# Recognition of a bacterial UPF0102 protein by a minibinder

A surface that mixes hydrophobic side chains, charges and an exposed strand edge poses a difficult problem: a partner must cover the nonpolar patches while compensating the polar groups that lose their water. The bacterial UPF0102 protein DMG65_21140 presented such a site to a ranked series of 93-residue minibinders. All structures and binding changes here were computed, not measured.

Target sequence: MSGRFVQLTIRALDSLTALLPRRNPSPRHLRTGVRGEEEAYFYLRRQGYVIIARNYRTPHSRSELDIVAWDGDTLCFIEVKTRTSRSYRPAEMAVDFDKQCDLSRVARAFMRKIAGQPPIRFDVLSVYLEPGLPPDITLFENAFTMR

Starting binder sequence: MKLRIVKPKDPERIRRDFRENPEVYKWRREANRDVLKDIYGLSEEQAEAVLDIADEALREGYDFSFQKPGEDDGLSARVAAGDDNEIVIEVEQ

Predicted starting complex, target first:
């Protein structure tokens, strides 16, 4: 019963969502860094990632996990980097070793809260924003391994 | 918190994967239950209700995401501009 009701609701809402204008929130609370991270969330959702947490940290961590998401059976910890130009050097997308260690510590803390031991991945999502243009987004899978 | 139901680029892959990999999605559901309880502060009953909706969405070829209050600034403007199809379900806390 609940499944059929949910199925009908999802179908109806999908049709309505495609046709209805949404209320616009004020864009003035968007900042360059925040907008880059929000564009990353949008991109990942369209790619079929299941985002289960954002900006996760522990009380003692120096770093936070920008995005925690499922890619199929793999739990991904995704670092969002905003580029300053459309072109970039590969070194600019690298995560330095100290940050890799910090992120690994927070990822282990996250893993302790959940059942099981899924495969994990650390990714970097590069975002370039230029006013009036679509976002230029590149995902670098397996940017580093758990330290 | 909010459960966001999102139509991906390839809905048929989602439907197929959910149908053909029940153990993976059972395991993933268990991990997601722990996230909803520990990170989002839901009761067991609330978490199960959210996950029932999420599973039905997967069966129909939709994916989902979890969102805390206050994290949706700017995303609603993007959806209103027609960049994405989504359904938002608010969970009372």
């Amino acid at each position: 019963m609940s499944g059929r009701f949910v199925q009908l609701t999802i179908r109806a809402l999908d049709s309505l969502t495609a046709l209805l204008p949404r209320r616009n929130p004020s864009p003035r609370h968007l900042r360059t860094g925040v907008r880059g991270e929000e564009e990353a969330y949008f991109y990942l959702r369209r790619q079929g990632y299941v985002i289960i947490a954002r900006n996760y940290r522990t009380p003692h961590s120096r770093s936070e996990l920008d995005i925690v998401a499922w890619d199929g059976d793999t739990l991904c910890f995704i670092e969002v980097k905003t580029r300053t130009s459309r072109s970039y050097r590969p070194a600019e997308m690298a995560v330095d070793f100290d940050k890799q260690c910090d992120l690994s510590r927070v990822a282990r803390a996250f893993m302790r809260k959940i059942a099981g031991q899924p495969p994990i991945r650390f990714d970097v999502l590069s975002v370039y924003l230029e006013p009036g243009l679509p976002p230029d987004i590149t995902l670098f899978e397996n940017a580093f391994t758990m330290r | 918190m909010k459960l966001r139901i999102v139509k991906p680029k390839d809905p048929e892959r989602i439907r197929r994967d959910f149908r053909e990999n029940p153990e993976v999605y059972k395991w993933r559901r268990e991990a997601n239950r722990d996230v909803l309880k520990d990170i989002y502060g839901l009761s067991e009953e609330q978490a199960e209700a959210v996950l029932d909706i999420a599973d039905e969405a997967l069966r129909e070829g939709y994916d989902f995401s979890f969102q805390k209050p206050g994290e949706d600034d700017g995303l609603s403007a993007r959806v209103a501009a027609g960049d994405d199809n989504e359904i938002v379900i608010e969970v009372e806390q």

Each variant was made from the working design, the best binder up to that point. All substitutions were in the binder.

## The strand edge and flanking helices

With Phe66 changed to Ile, the binder was expected to bind far less avidly than the starting design. Either residue made a backbone hydrogen bond from the binder's second strand to target Ile51 and packed against target Ile52. However, the pose shifted, separating binder Glu56 from target Val6 and binder Tyr62 from target Ile10. Isoleucine branches close to the backbone, which may have disturbed the strand's seating.

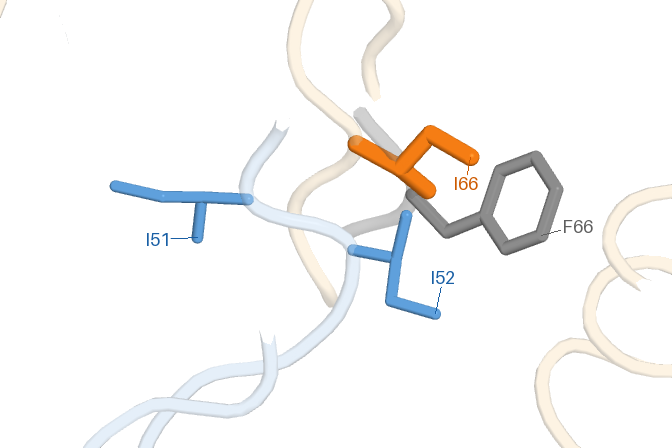
Phe66 to Ile beside target Ile51 and Ile52, with the old side chain gray, the new one orange and target residues blue. Throughout, dashed lines are the polar contacts of just the one model drawn; the text goes by what most predictions agree on, which may be fewer bonds.

The design combining Ala31 to Glu, Glu60 to Asp and Asp84 to Leu lost heavily on predicted affinity. Ala31 had rested against target Trp70 and Ile114, Glu60 had bonded to target Gln7 and Arg11, and Asp84 had touched target Phe42. All these contacts vanished in a different pose. A charge on a hydrophobic patch and a shortened acidic side chain were both plausible causes.

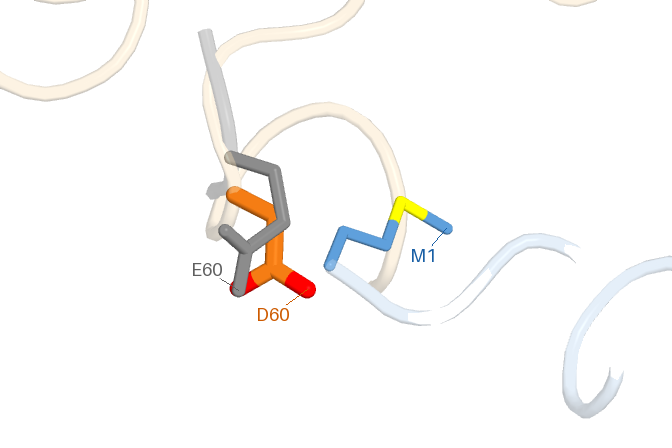
Glu60 to Asp near target Met1, with the old binder laid onto the new pose.

The binder bearing Val35 to His, Glu56 to His and Ala80 to Gln greatly underperformed the working design in the model. No reliable pose emerged. Val35 had covered target Ile52 and Phe110, a patch perhaps ill suited to polar histidine. Glu56 had lain along the target's first helix, while Ala80 had lacked a steady partner.

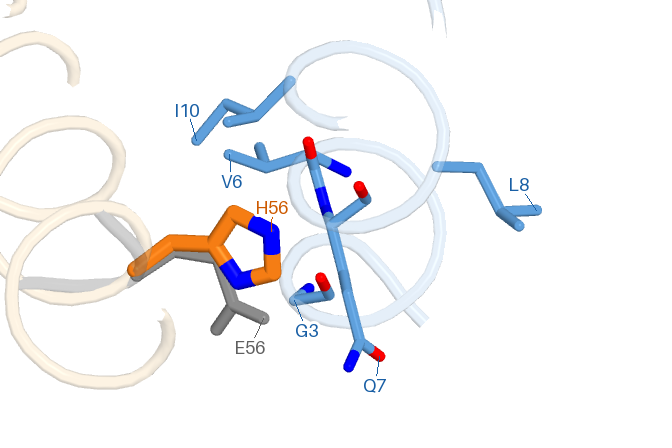
Glu56 to His, laid onto the earlier pose, near target Gly3, Val6 and Gln7.

Lys9 to Arg, Ala31 to Leu and Glu60 to Asp together gave much weaker predicted binding. The complex could not be placed with confidence. Lys9 had only grazed the target, so crowding at target Trp70 or a shorter reach toward target Arg11 seemed likelier explanations.

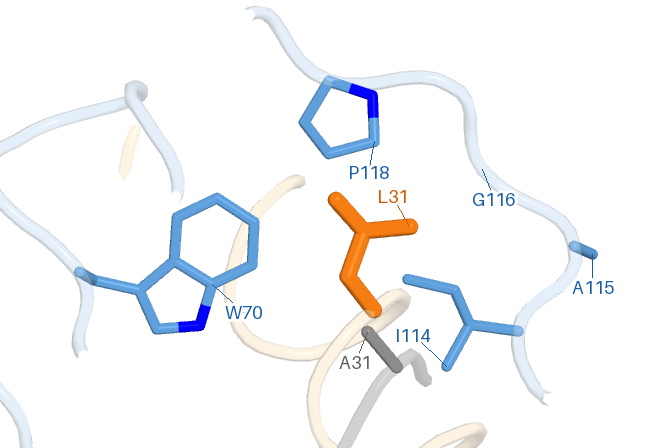
Ala31 to Leu beside target Trp70, Ile114 and Pro118.

After Glu56 to Phe, Gly74 to Tyr and Ile87 to Trp, modelled binding moved neither up nor down appreciably, and the starting design was kept. Tyr74 gained a hydrogen bond to target Glu38. In the shifted pose, however, the other new rings found no steady partners, and binder Tyr62 lost its hydrogen bond to target Asp14. Gains and losses may have cancelled.

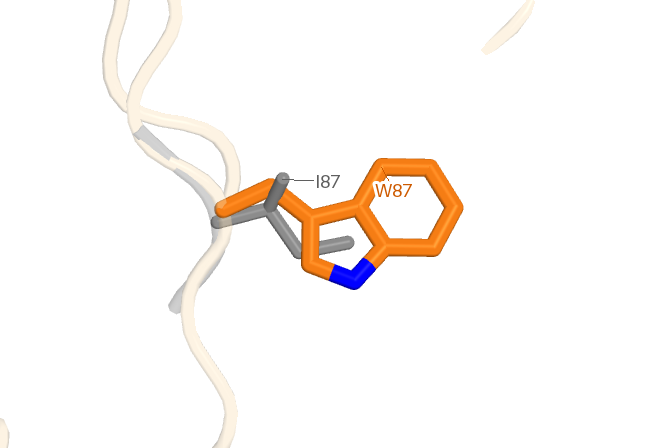
Ile87 to Trp, with the old binder laid onto the new pose and no target residue close enough to draw.

## The loop entering the second strand

With Tyr62 changed to Trp, the binder was expected to bind more avidly, and it became the working design. Tyrosine had packed against target Ile10 and hydrogen-bonded to target Asp14, whereas tryptophan retained only the Ile10 contact. An indole offers a broader nonpolar face, but the contacts alone did not explain the gain.

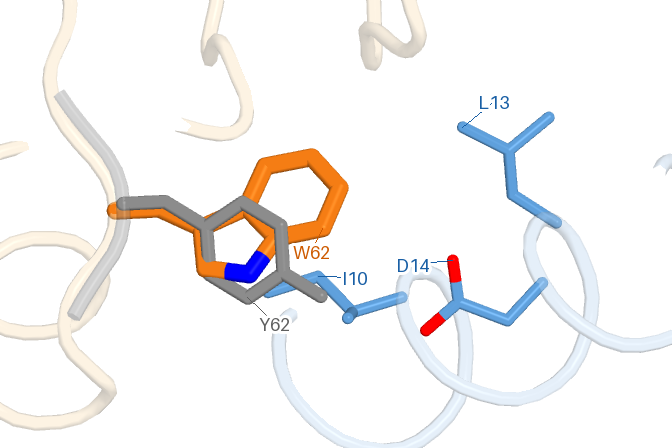
Tyr62 to Trp beside target Ile10, Leu13 and Asp14.

The design adding Asp63 to Val, Asp83 to Glu and Asn85 to Asp won on predicted affinity, and all three substitutions were carried forward. Val63 packed against target Gly48 and Val50, which aspartate had only brushed. Nearby, binder Phe64 gained a backbone hydrogen bond to target Ile51, and binder Ser65 settled against target Tyr41. Positions 83 and 85 remained peripheral. Valine, nonpolar and favorable in strands, may have improved the pairing, although its effect was not isolated.

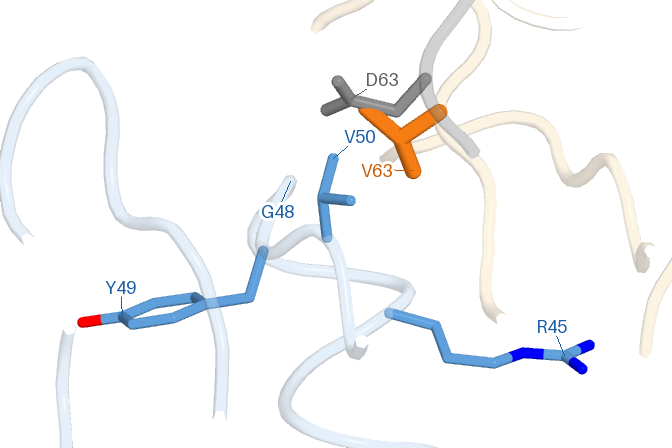
Asp63 to Val beside target Arg45, Gly48, Tyr49 and Val50.

The binder bearing Trp62 to Tyr, Phe64 to Tyr and Glu83 to Asp performed like the working design in the model and was not retained. Trp62 had by then covered target Ile10 and Leu13, but tyrosine touched only Leu13. Tyr64 preserved the packing on target Val50 and the backbone bond to Ile51. Why reversing position 62 carried no net cost here was unclear.

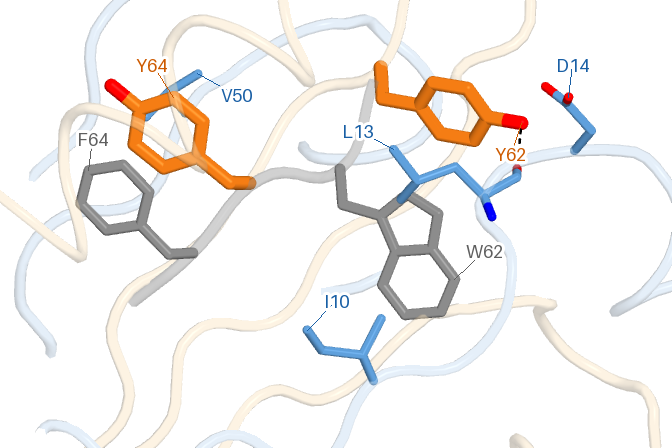
Phe64 to Tyr and Trp62 to Tyr, with target Ile10, Leu13, Asp14 and Val50.

## The second helix and the polar contacts

Arg28 to Gly, Arg78 to Glu and Glu86 to Arg gave far weaker predicted binding than the working design, with no dependable pose. Arg28 had lain against target Trp70 and hydrogen-bonded to the target backbone at Gly72. Arg78 and Glu86 had formed salt bridges with target Glu39 and Arg45, respectively, so the charge reversals probably turned attraction into repulsion.

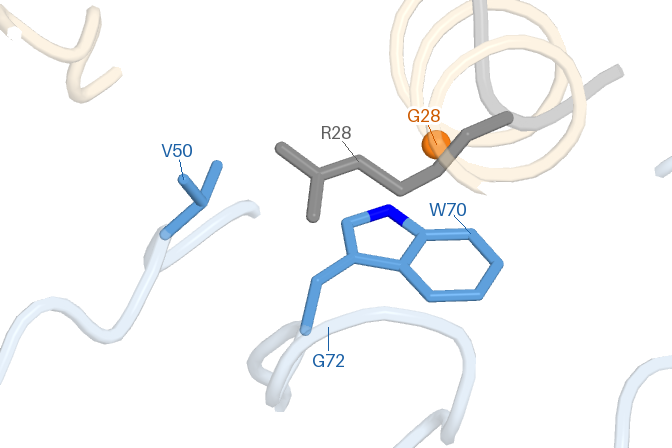
Arg28 to Gly, laid onto the earlier pose, near target Val50, Trp70 and Gly72.

After Ile14 to Met, Arg28 to Thr and Val35 to Ala, modelled binding fell sharply. The pose was again uncertain. Ile14 had scarcely met the target, but the shorter residues at 28 and 35 presumably could not maintain their contacts with target Trp70, Gly72, Ile52 and Phe110.

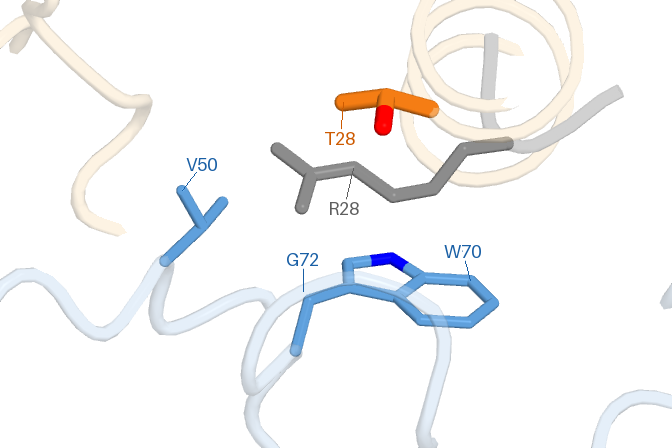
Arg28 to Thr, laid onto the earlier pose, near target Val50, Trp70 and Gly72.

With Asp34 to Ser, Trp62 to Lys and Asp85 to Gly, the binder was expected to bind about as avidly as the working design, which stood. Serine preserved aspartate's contact with target Ile114 and its bond to the target backbone at Ala115. Lys62 and Gly85 had no steady partners, but the shifted pose gave binder Glu71 a possibly compensating salt bridge with target Arg54.

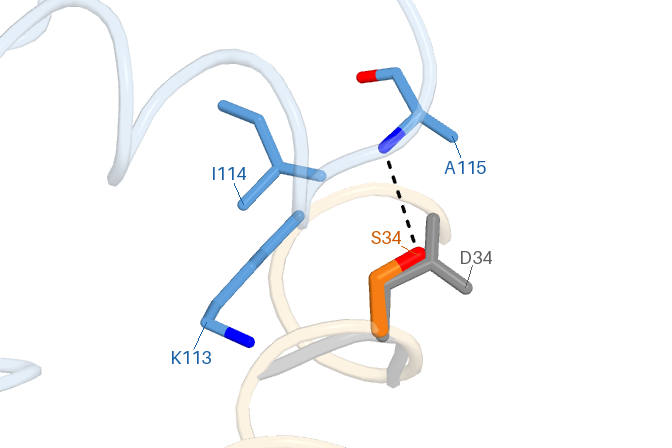
Asp34 to Ser beside target Lys113, Ile114 and Ala115, with the old binder laid onto the new pose.

The design with Arg28 to Tyr, Glu60 to His and Ser65 to Trp lost heavily on predicted affinity. No convincing complex emerged. It had given up the charged side chains that bonded to target Gly72, Gln7 and Arg11, and tryptophan may have been too large for serine's place against target Tyr41 and Ile51.

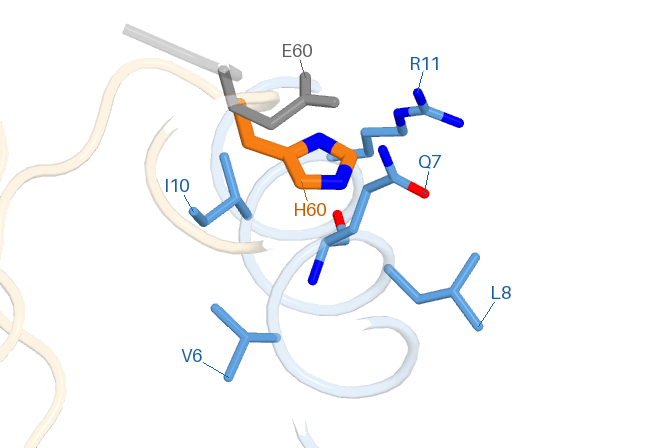
Glu60 to His, laid onto the earlier pose, near target Gln7, Ile10 and Arg11.

## The paired strands and their surroundings

The binder bearing Phe66 to Leu performed like the working design in the model and was not adopted. Leucine kept the backbone bond to target Ile51 and the packing on target Ile52. An aromatic ring thus seemed unnecessary, and isoleucine's earlier penalty probably reflected shape, although the two were tried in different backgrounds.

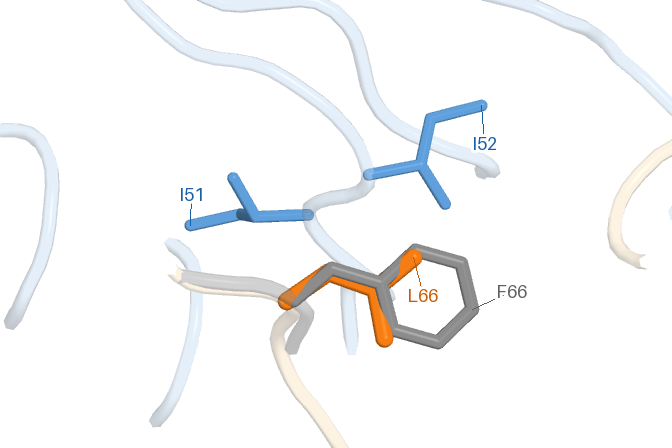
Phe66 to Leu beside target Ile51 and Ile52.

Lys9 to Gln, Ala31 to Met and Arg78 to Tyr gave about the same predicted binding as the working design. Gln9 preserved hydrogen bonds to target Arg46 and Gln47. Flexible Met31 kept alanine's contacts and extended to target Gly116 and Pro118, while Tyr78 stayed against target Phe42 but surrendered the salt bridge to target Glu39. Added packing may have offset that loss.

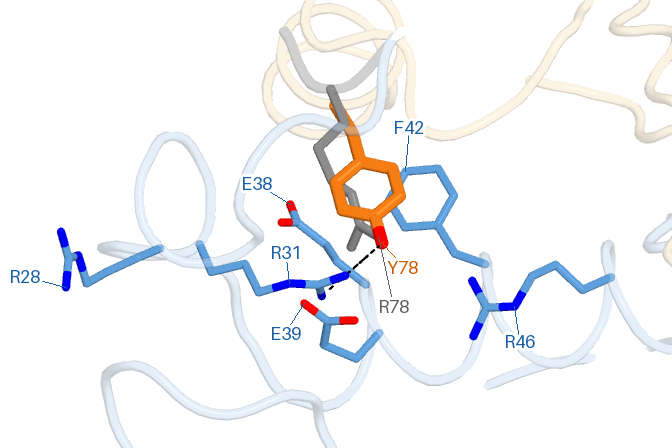
Arg78 to Tyr near target Glu38, Glu39, Phe42 and Arg46.

After Trp27 to Phe, Glu56 to Tyr and Trp62 to Asn, modelled binding stayed roughly level. Phe27 lost target Asp73 but still covered target Trp70 and Pro118, suggesting that a smaller ring sufficed. Positions 56 and 62 disengaged from the target's first helix, while the shifted pose brought binder Val63 against target Arg45.

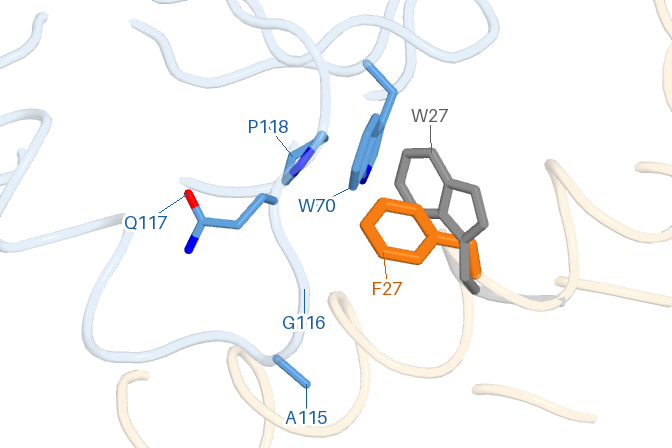
Trp27 to Phe near target Trp70, Gly116 and Pro118, with the old binder laid onto the new pose.

With Pro8 to Asn, Tyr40 to Met and Phe64 to Ile, the binder was expected to bind far less avidly than the working design. Asn8 gained a hydrogen bond to the target backbone at Arg46. However, methionine lacked the hydroxyl that had bonded to the backbone of target Ile52, and Ile64 lost its backbone bond to target Ile51. Leaving this strand edge unsatisfied probably outweighed the gain.

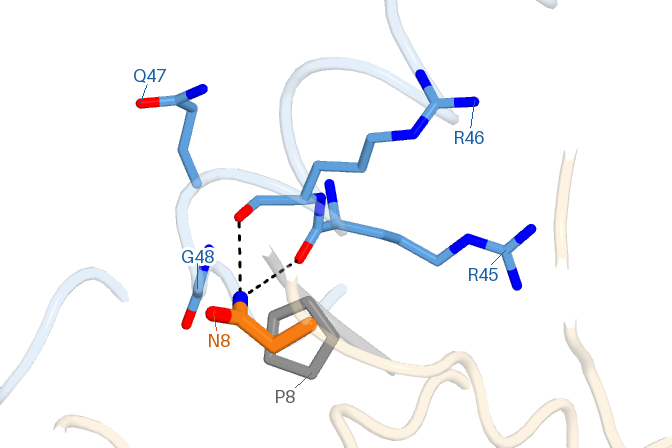
Pro8 to Asn near target Arg45, Arg46, Gln47 and Gly48.

The design with Glu56 to Gln, Ala57 to Phe and Val63 to Thr roughly tied on predicted affinity. In a shifted pose, Gln56 lost glutamate's contacts with target Gly3 and Gln7, and Phe57 found no steady partner. Thr63 kept target Gly48 but lost Val50, its valine-like shape perhaps still supporting the strand.

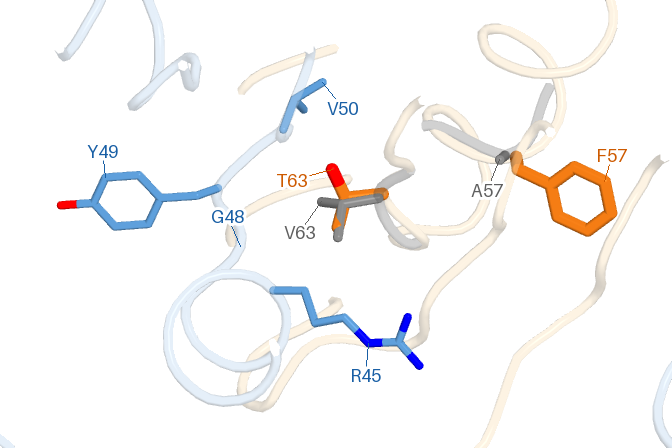
Val63 to Thr and Ala57 to Phe, with target Gly48 and Val50 and the old binder laid onto the new pose.

The binder bearing Trp62 to Arg performed like the working design in the model and did not replace it. Arginine exchanged packing on target Ile10 and Leu13 for a salt bridge with target Asp14, apparently an even trade.

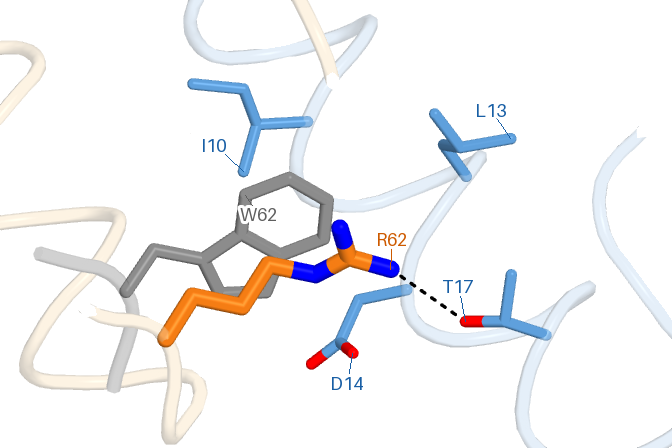
Trp62 to Arg near target Ile10, Leu13, Asp14 and Thr17.

## The whole interface

The best design carried Tyr62 to Trp, Asp63 to Val, Asp83 to Glu and Asn85 to Asp. Its interface was modelled with confidence, and its predicted binding was far better than that of the start.

Final binder sequence: MKLRIVKPKDPERIRRDFRENPEVYKWRREANRDVLKDIYGLSEEQAEAVLDIADEALREGWVFSFQKPGEDDGLSARVAAGEDDEIVIEVEQ

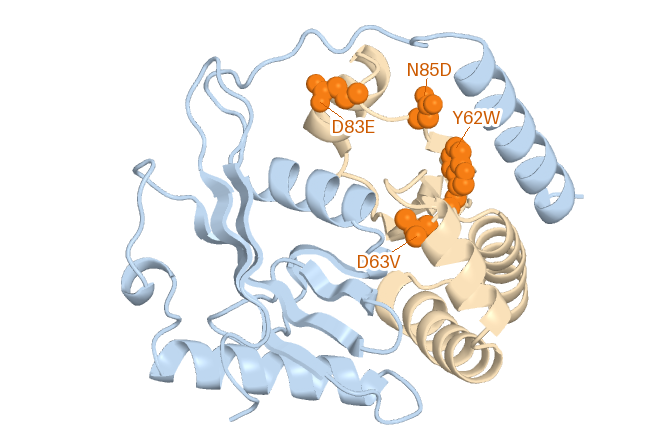
The final complex, with the target pale blue, the binder pale orange and side chains that differ from the start as orange spheres.

The predictions favored a binder that satisfied the target's backbone at Ile51 and Ile52. On the binder, that meant Tyr40, valine or perhaps threonine at 63, a small polar residue at 65, an aromatic ring at 64, and phenylalanine or leucine at 66. Around the target's Trp70 and Phe110, they favored an aromatic residue at binder position 27, Arg28, alanine or methionine at 31, and nonpolar Val35. Binder Glu60 and Glu86 complemented target Arg11 and Arg45.

Binder positions 56 and 62 tolerated varied chemistry, although tryptophan beat tyrosine at 62 when changed alone. The predictions disfavored isoleucine at 66. On the weaker evidence of combined substitutions, they also argued against replacing binder Arg28, Val35 or Glu60, reversing paired charges, or giving up hydrogen bonds along the strand edge.